# Side-chain chemistry at the interface of a minibinder and a phage transcriptional regulator

A protein surface that mixes charged and nonpolar groups poses a double problem: a binder must cover the nonpolar side chains while compensating the charged ones for the water they lose. The site considered here, on a phage transcriptional regulator from Arsenophonus, is such a surface, with arginines and glutamates lying near methionine, leucine and tyrosine. Every structure described is a model, and every binding outcome is predicted from those models rather than measured.

The target sequence is: MIQPRKYRTTFRHLKAGMSVLHNEEMLKIVKLRKREMTEKGLMYHFDVIGGNGILIGESGTRIYTPKNC

The starting design, a minibinder of 94 residues, is: SEAEAERIVARQIEAMLAFDDRGTEKVKEKGVDAKAAMREARRERREFKREVRRAKKALRGYPKELKMAKRVEKQFDRKYNEYMDDLRKIAAAQ

Backbone model:
Amino acid sequence: MIQPRKYRTTFRHLKAGMSVLHNEEMLKIVKLRKREMTEKGLMYHFDVIGGNGILIGESGTRIYTPKNC
Amino acid sequence: SEAEAERIVARQIEAMLAFDDRGTEKVKEKGVDAKAAMREARRERREFKREVRRAKKALRGYPKELKMAKRVEKQFDRKYNEYMDDLRKIAAAQ
Repeated sequence: MIQPRKYRTTFRHLKAGMSVLHNEEMLKIVKLRKREMTEKGLMYHFDVIGGNGILIGESGTRIYTPKNC
Repeated sequence: SEAEAERIVARQIEAMLAFDDRGTEKVKEKGVDAKAAMREARRERREFKREVRRAKKALRGYPKELKMAKRVEKQFDRKYNEYMDDLRKIAAAQ
């Protein structure tokens, strides 16, 4: 079986409805809850389906998405 | 003062986020005038950069806040470039 291709994106490009692979879990983005500027950078806080319900990362941090095509 | 330095940084963060919010909503508008939006964005960028220069001057002696102001400027540049790219695509599609 061919594994689905992973596509690398960043947190700032995540949109509602996208799925991401994070810590070996598939999460589905519900919405951007907030953005917060910190010493680590601009932090994006997403509400997600899966995991503990929250996904947080710096705007330029890379994250894998499955390629659906 | 440290409190004034923090307030200066907070103001820059708010300006950057407000620009991002306006641009996000603007590209969703039906019938957006992309060229007019680009002209406005260039004016907003000039004003933001002017405020950044003032902030950096005022933040001499506050290295933590100065570093944050520089980070905010980088984030603004990224948001500005992304917004202008979106507007160029809208203009090309019209």

In the starting model, helix 1 of the binder lies against the target's strand residues R35 and M37. Helix 3 also covers target M37 and reaches the target's loop residues T38 and E39 and strand residues L42, Y44 and E58. Each trial modifies the best design so far, called the reference, and is judged against it.

## Trial 1: D to W at position 20

Binder D20, on helix 1, rests against target R35 and forms a salt bridge with it. Computationally, the binder carrying tryptophan here compares unfavorably with the reference. No reliable binding arrangement emerges, and the swap is dropped. Lost charge and added bulk are both plausible causes.

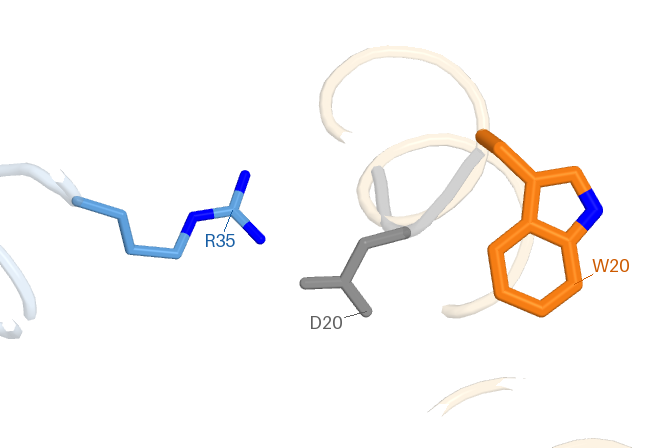
D to W at position 20 is overlaid on the reference pose, with the old side chain gray, the new one orange and target R35 blue. In every panel, a dashed line is a polar contact in that particular model; the text follows the consensus of the predictions, so the two can differ.

## Trial 2: D to N at position 20

The same aspartate, paired with target R35, now becomes its neutral amide. One would expect this variant to bind more weakly than the reference. Its placement on the target is uncertain, and D20 stays. Since asparagine nearly matches aspartate in size, the result suggests that the charge itself matters.

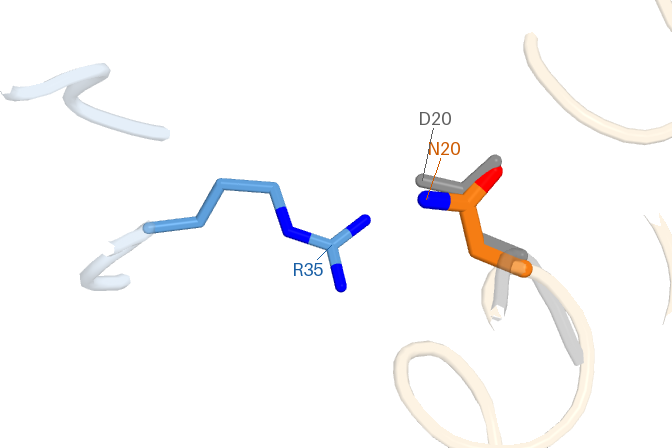
D to N at position 20 is overlaid on the reference pose beside target R35.

## Trial 3: Q to F at position 75

Binder Q75, on helix 3, touches target M37 and L42 and hydrogen bonds to target E58. The swap to phenylalanine seems to diminish predicted affinity. The complex is poorly defined, and the swap is rejected. A ring might suit the nonpolar neighbors, but it cannot supply the hydrogen bond and may fit the space badly.

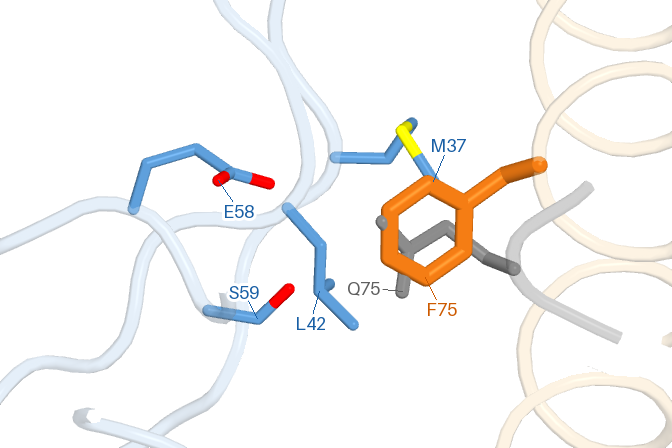
Q to F at position 75 is shown with target M37, L42, E58 and S59.

## Trial 4: L to F at position 17

Binder L17, on helix 1, lies against target R35. If it becomes phenylalanine, binding is predicted to be poorer. The model settles on no dependable pose, so leucine remains. Both residues are hydrophobic, which points to size or shape as the likely difficulty.

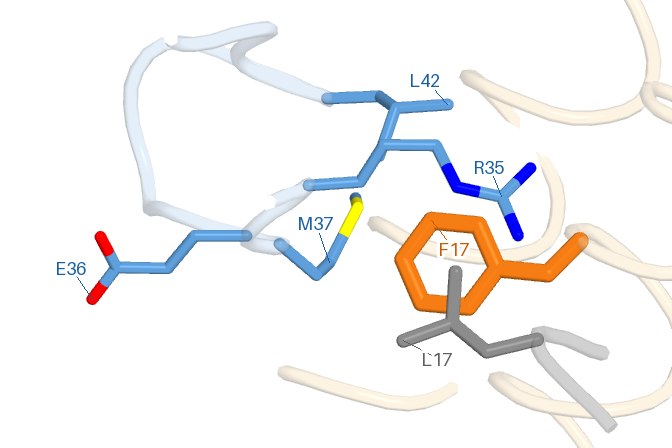
L to F at position 17 is shown with target R35, E36, M37 and L42.

## Trial 5: D to Q at position 21

Binder D21, like its neighbor on helix 1, forms a salt bridge with target R35. For the glutamine variant, the modelled interface binds worse. Its contacts cannot be assigned with confidence, and D21 is retained. Together with trial 2, this suggests that the target arginine favors a cluster of negative charge.

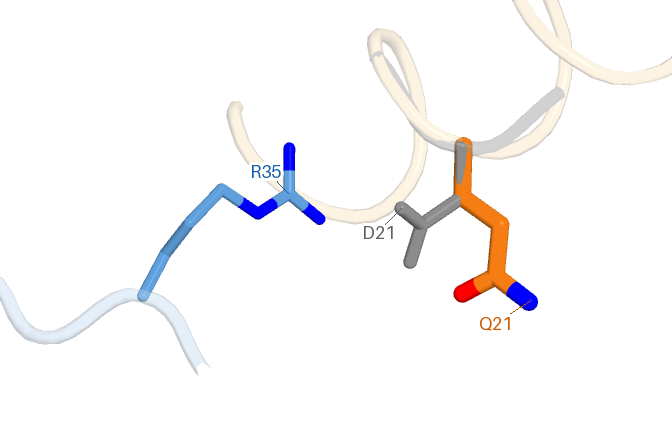
D to Q at position 21 is overlaid on the reference pose beside target R35.

## Trial 6: D to E at position 20

This swap lengthens binder D20, which touches and pairs with target R35, by one methylene group. The prediction is an improvement on the reference, and E20 is carried forward.

Glutamate gives up the close packing against target R35 but keeps the salt bridge and adds a hydrogen bond to target Y44. Elsewhere, binder L17 meets target L42, binder R78 pairs with target E58, and binder E82 settles against target R12. Binder R78 and K79 also escape the nearby like charges of target R12 and R35, respectively. The longer acid probably preserves the useful charge while letting both helices sit more favorably.

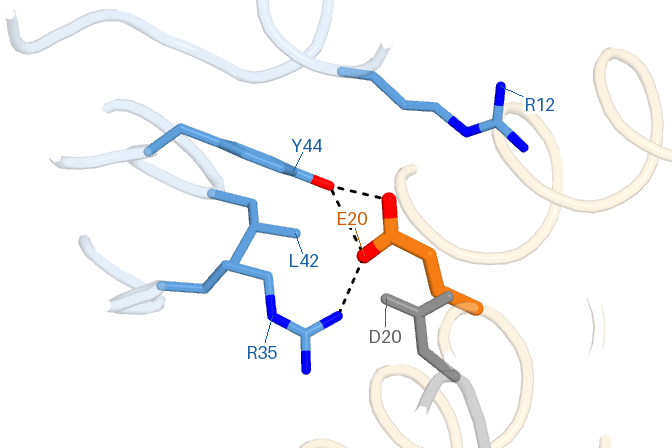
D to E at position 20 is shown with target R12, R35, L42 and Y44.

## Trial 7: E to D at position 82

Binder E82, on helix 3, leans on the target's helical residue R12 and forms a salt bridge with it. Computationally, the binder carrying aspartate compares favorably with the reference and replaces it.

D82 keeps the salt bridge and also touches and hydrogen bonds to target H13. Binder R78 gains a hydrogen bond to target S59 and comes against target R12, despite their like charges. The shorter acid appears better placed to engage target R12 and H13 together. The preferred length of an acid thus seems to depend on local geometry.

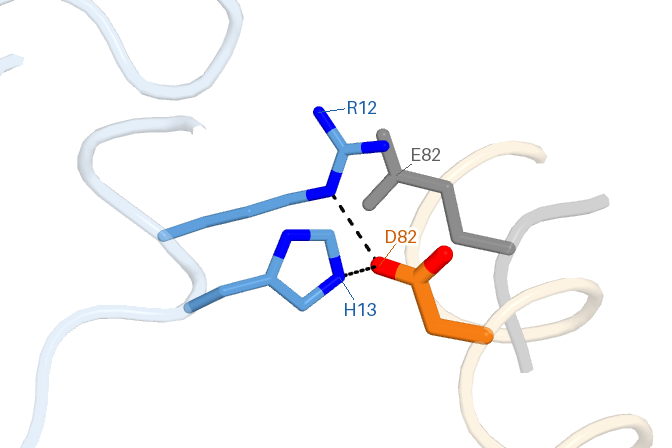
E to D at position 82 is shown with target R12 and H13.

## Trial 8: T to K at position 24

Binder T24, on helix 1, has no persistent contact with the target. One would expect the lysine variant to bind far more weakly than the reference. It yields no trustworthy pose and is discarded. One possible cause is excess positive charge near target R12, which already has binder R78 beside it.

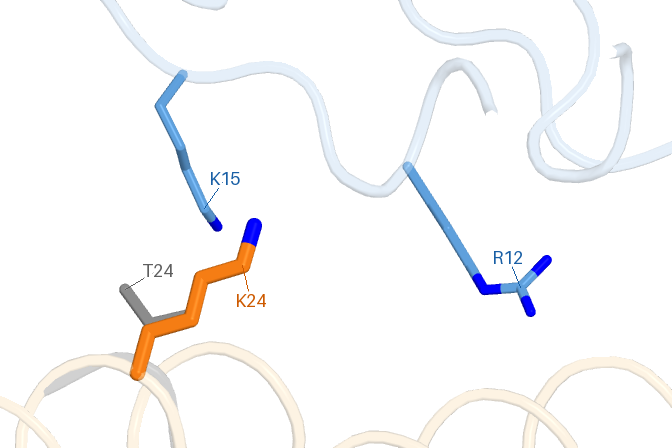
T to K at position 24 is overlaid on the reference pose with target R12 and K15.

## Trial 9: K to R at position 89

Binder K89, late in helix 3, does not steadily engage the target. The swap to arginine seems to leave predicted affinity essentially intact. Arginine finds no lasting partner either, presumably because the position lies outside the interface. The reference keeps K89.

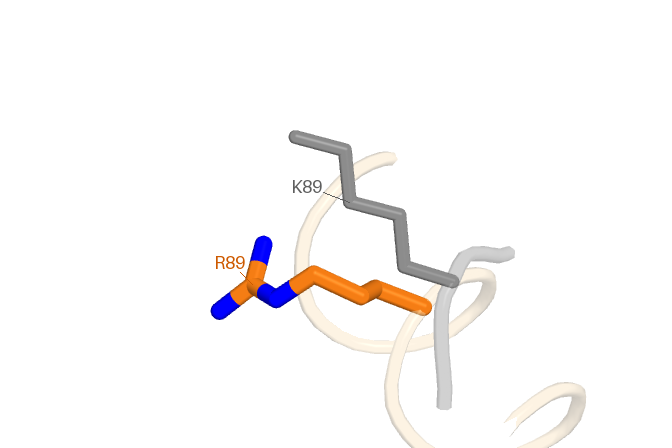
K to R at position 89 is shown, with no target residue near enough to draw.

## Trial 10: G to S at position 23

Binder G23, on helix 1, makes no stable target contact. If serine takes its place, binding is predicted to be much poorer. The variant cannot be placed reliably, and glycine stays. The contacts do not explain the loss, although even a small side chain might disturb the binder's own packing.

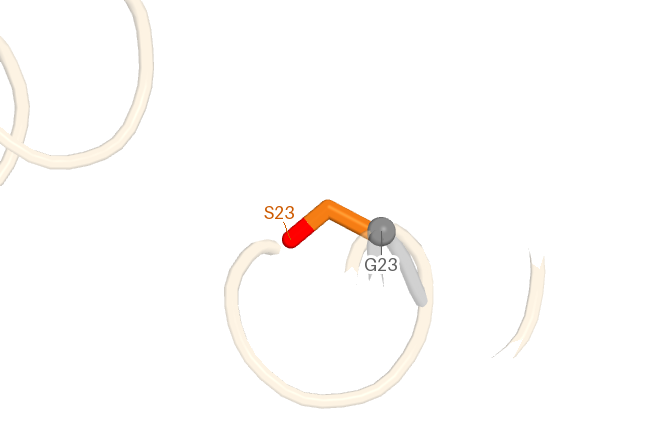
G to S at position 23 is overlaid on the reference pose, with no target residue near enough to draw.

## Trial 11: V to I at position 52

Binder V52 sits on helix 2, without a regular partner on the target. For the isoleucine variant, the modelled interface binds about the same. I52 likewise makes no steady contact, so its extra carbon is probably accommodated away from the site. The swap is not adopted.

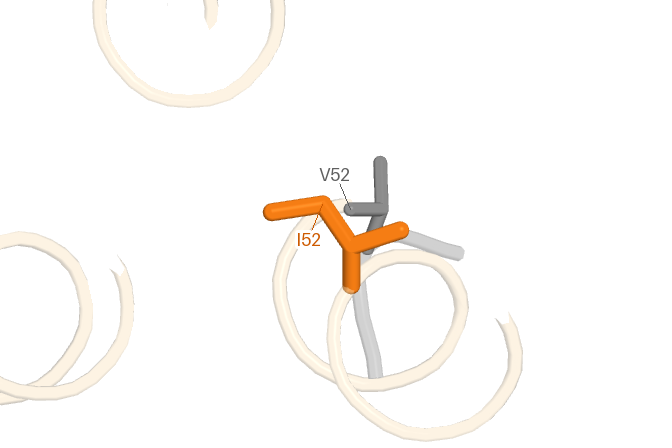
V to I at position 52 is shown, with no target residue within drawing range.

## Trial 12: D to T at position 82

Binder D82 forms a salt bridge with target R12 and both touches and hydrogen bonds to target H13. With threonine, the prediction is a large regression from the reference. No convincing complex results, and D82 is retained. Both acids pair with the target arginine from this position, so the missing charge is a likely cause, perhaps compounded by threonine's poor suitability for helices.

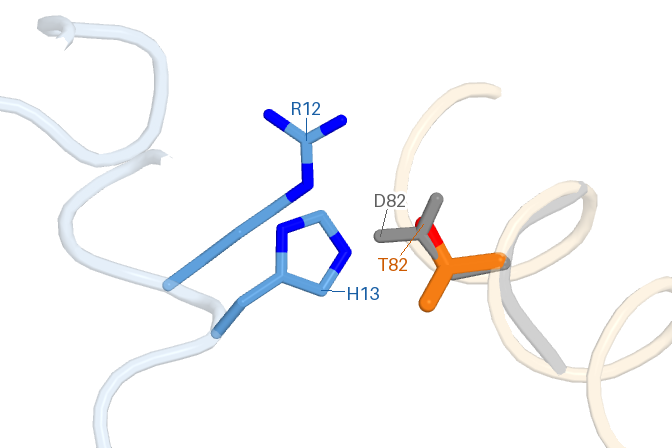
D to T at position 82 is overlaid on the reference pose with target R12 and H13.

## Trial 13: K to L at position 35

Binder K35, on helix 2, has no sustained contact with the target. Computationally, the binder carrying leucine binds comparably to the reference. Leucine also goes without a target partner, suggesting that charge at this position contributes little. The reference is unchanged.

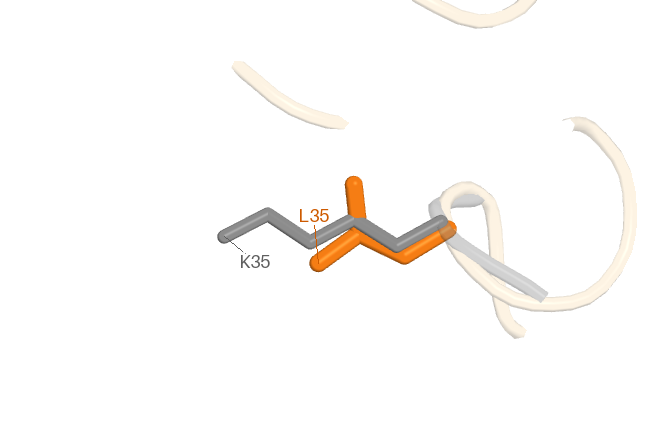
K to L at binder position 35 is shown, with no target residue near enough to draw.

## Trial 14: Q to L at position 12, R to V at position 78 and K to F at position 79

Three swaps are made together. Binder Q12, on helix 1, has no steady target contact. On helix 3, binder R78 pairs with target E58, hydrogen bonds to target S59 and presses against the like-charged target R12, while binder K79 hydrogen bonds to target Y44. One would expect the combined variant to bind more tightly than the reference, and all three swaps are carried forward.

Binder L12 still lacks a target partner, V78 rests against target R12, and F79 contacts target R12 and L42. The polar bonds of the old side chains disappear. Binder Q75 also loses its contacts with target M37 and E58, while binder R71 gains a hydrogen bond to the backbone of target E39. Replacing positive charges with nonpolar surface around the target arginine plausibly outweighs these losses, but no single swap can be credited.

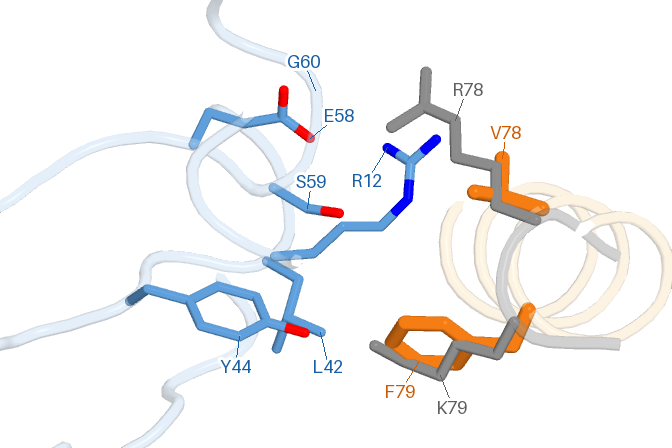
R to V at position 78 and K to F at position 79 are shown with target R12, L42, Y44, E58, S59 and G60.

## Trial 15: T to K at position 24

Binder T24, still without a persistent target contact, again becomes lysine. In this reference, the swap seems to enhance predicted affinity, and it is kept.

K24 donates a hydrogen bond to the backbone of target R12. The only differences from trial 8 are the three swaps of trial 14, and removing binder R78 and K79 may have made another positive charge tolerable in this region. The predicted effect of a swap can therefore reverse when the surrounding sequence changes.

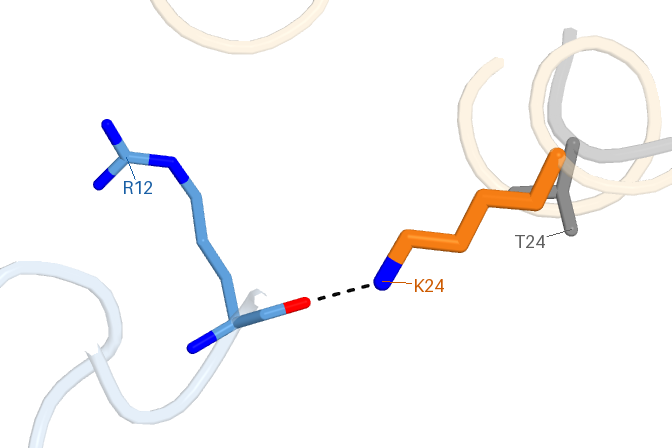
T to K at position 24 is shown with target R12.

## Trial 16: E to R at position 20

Binder E20 forms a salt bridge with target R35 and a hydrogen bond with target Y44. If it becomes arginine, binding is predicted to be much poorer. The model offers no reliable arrangement, and E20 stays. Charge reversal probably turns attraction to target R35 into repulsion, consistent with the losses predicted for neutral residues here.

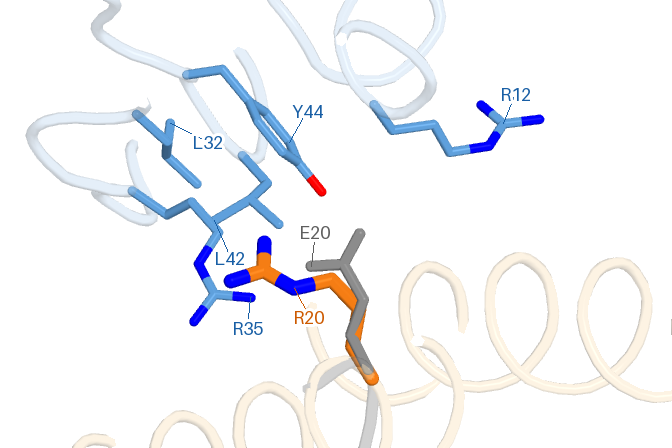
E to R at position 20 is overlaid on the reference pose with target R12, L32, R35, L42 and Y44.

## The resulting design and what the predictions favor

The best design overall comes from trial 15. Its interface is modelled with confidence, and it is predicted to bind far better than the starting design. It carries L12, E20, K24, V78, F79 and D82.

Its sequence is: SEAEAERIVARLIEAMLAFEDRGKEKVKEKGVDAKAAMREARRERREFKREVRRAKKALRGYPKELKMAKRVEKQFDVFYNDYMDDLRKIAAAQ

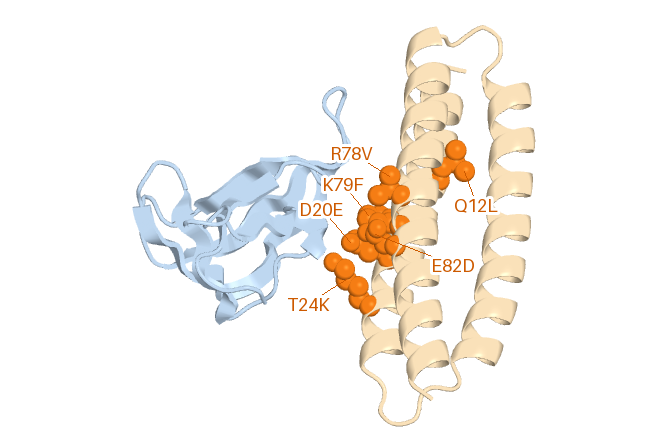
The whole final complex is shown with the target pale blue, the binder pale orange and the side chains that differ from the start as orange spheres.

The predictions favor acids facing the target's arginines. Target R35 is best served by glutamate at binder position 20, which also reaches target Y44, together with aspartate at position 21. Target R12 and H13 favor the shorter aspartate at binder position 82.

Nonpolar side chains supply much of the remaining interface. Binder I13, M68 and V72 cover target M37, although no trial tests them. Binder L17 lies against target R35 and L42, and binder V78 and F79, favored only as part of a combined change, meet target R12. Glutamine is preferred to phenylalanine at binder position 75, where it finally touches target L42 and hydrogen bonds to target S59. Lysine at binder position 24 reaches the target backbone, but is favored only after the combined change that removes binder R78 and K79.

The predictions argue against neutral residues at binder positions 20, 21 and 82, arginine at 20, the aromatic residues tried at 17, 20 and 75, and serine in place of G23. They also suggest avoiding a crowd of positive charges around target R12, which appears to prefer a well-placed acid with nonpolar packing beside it.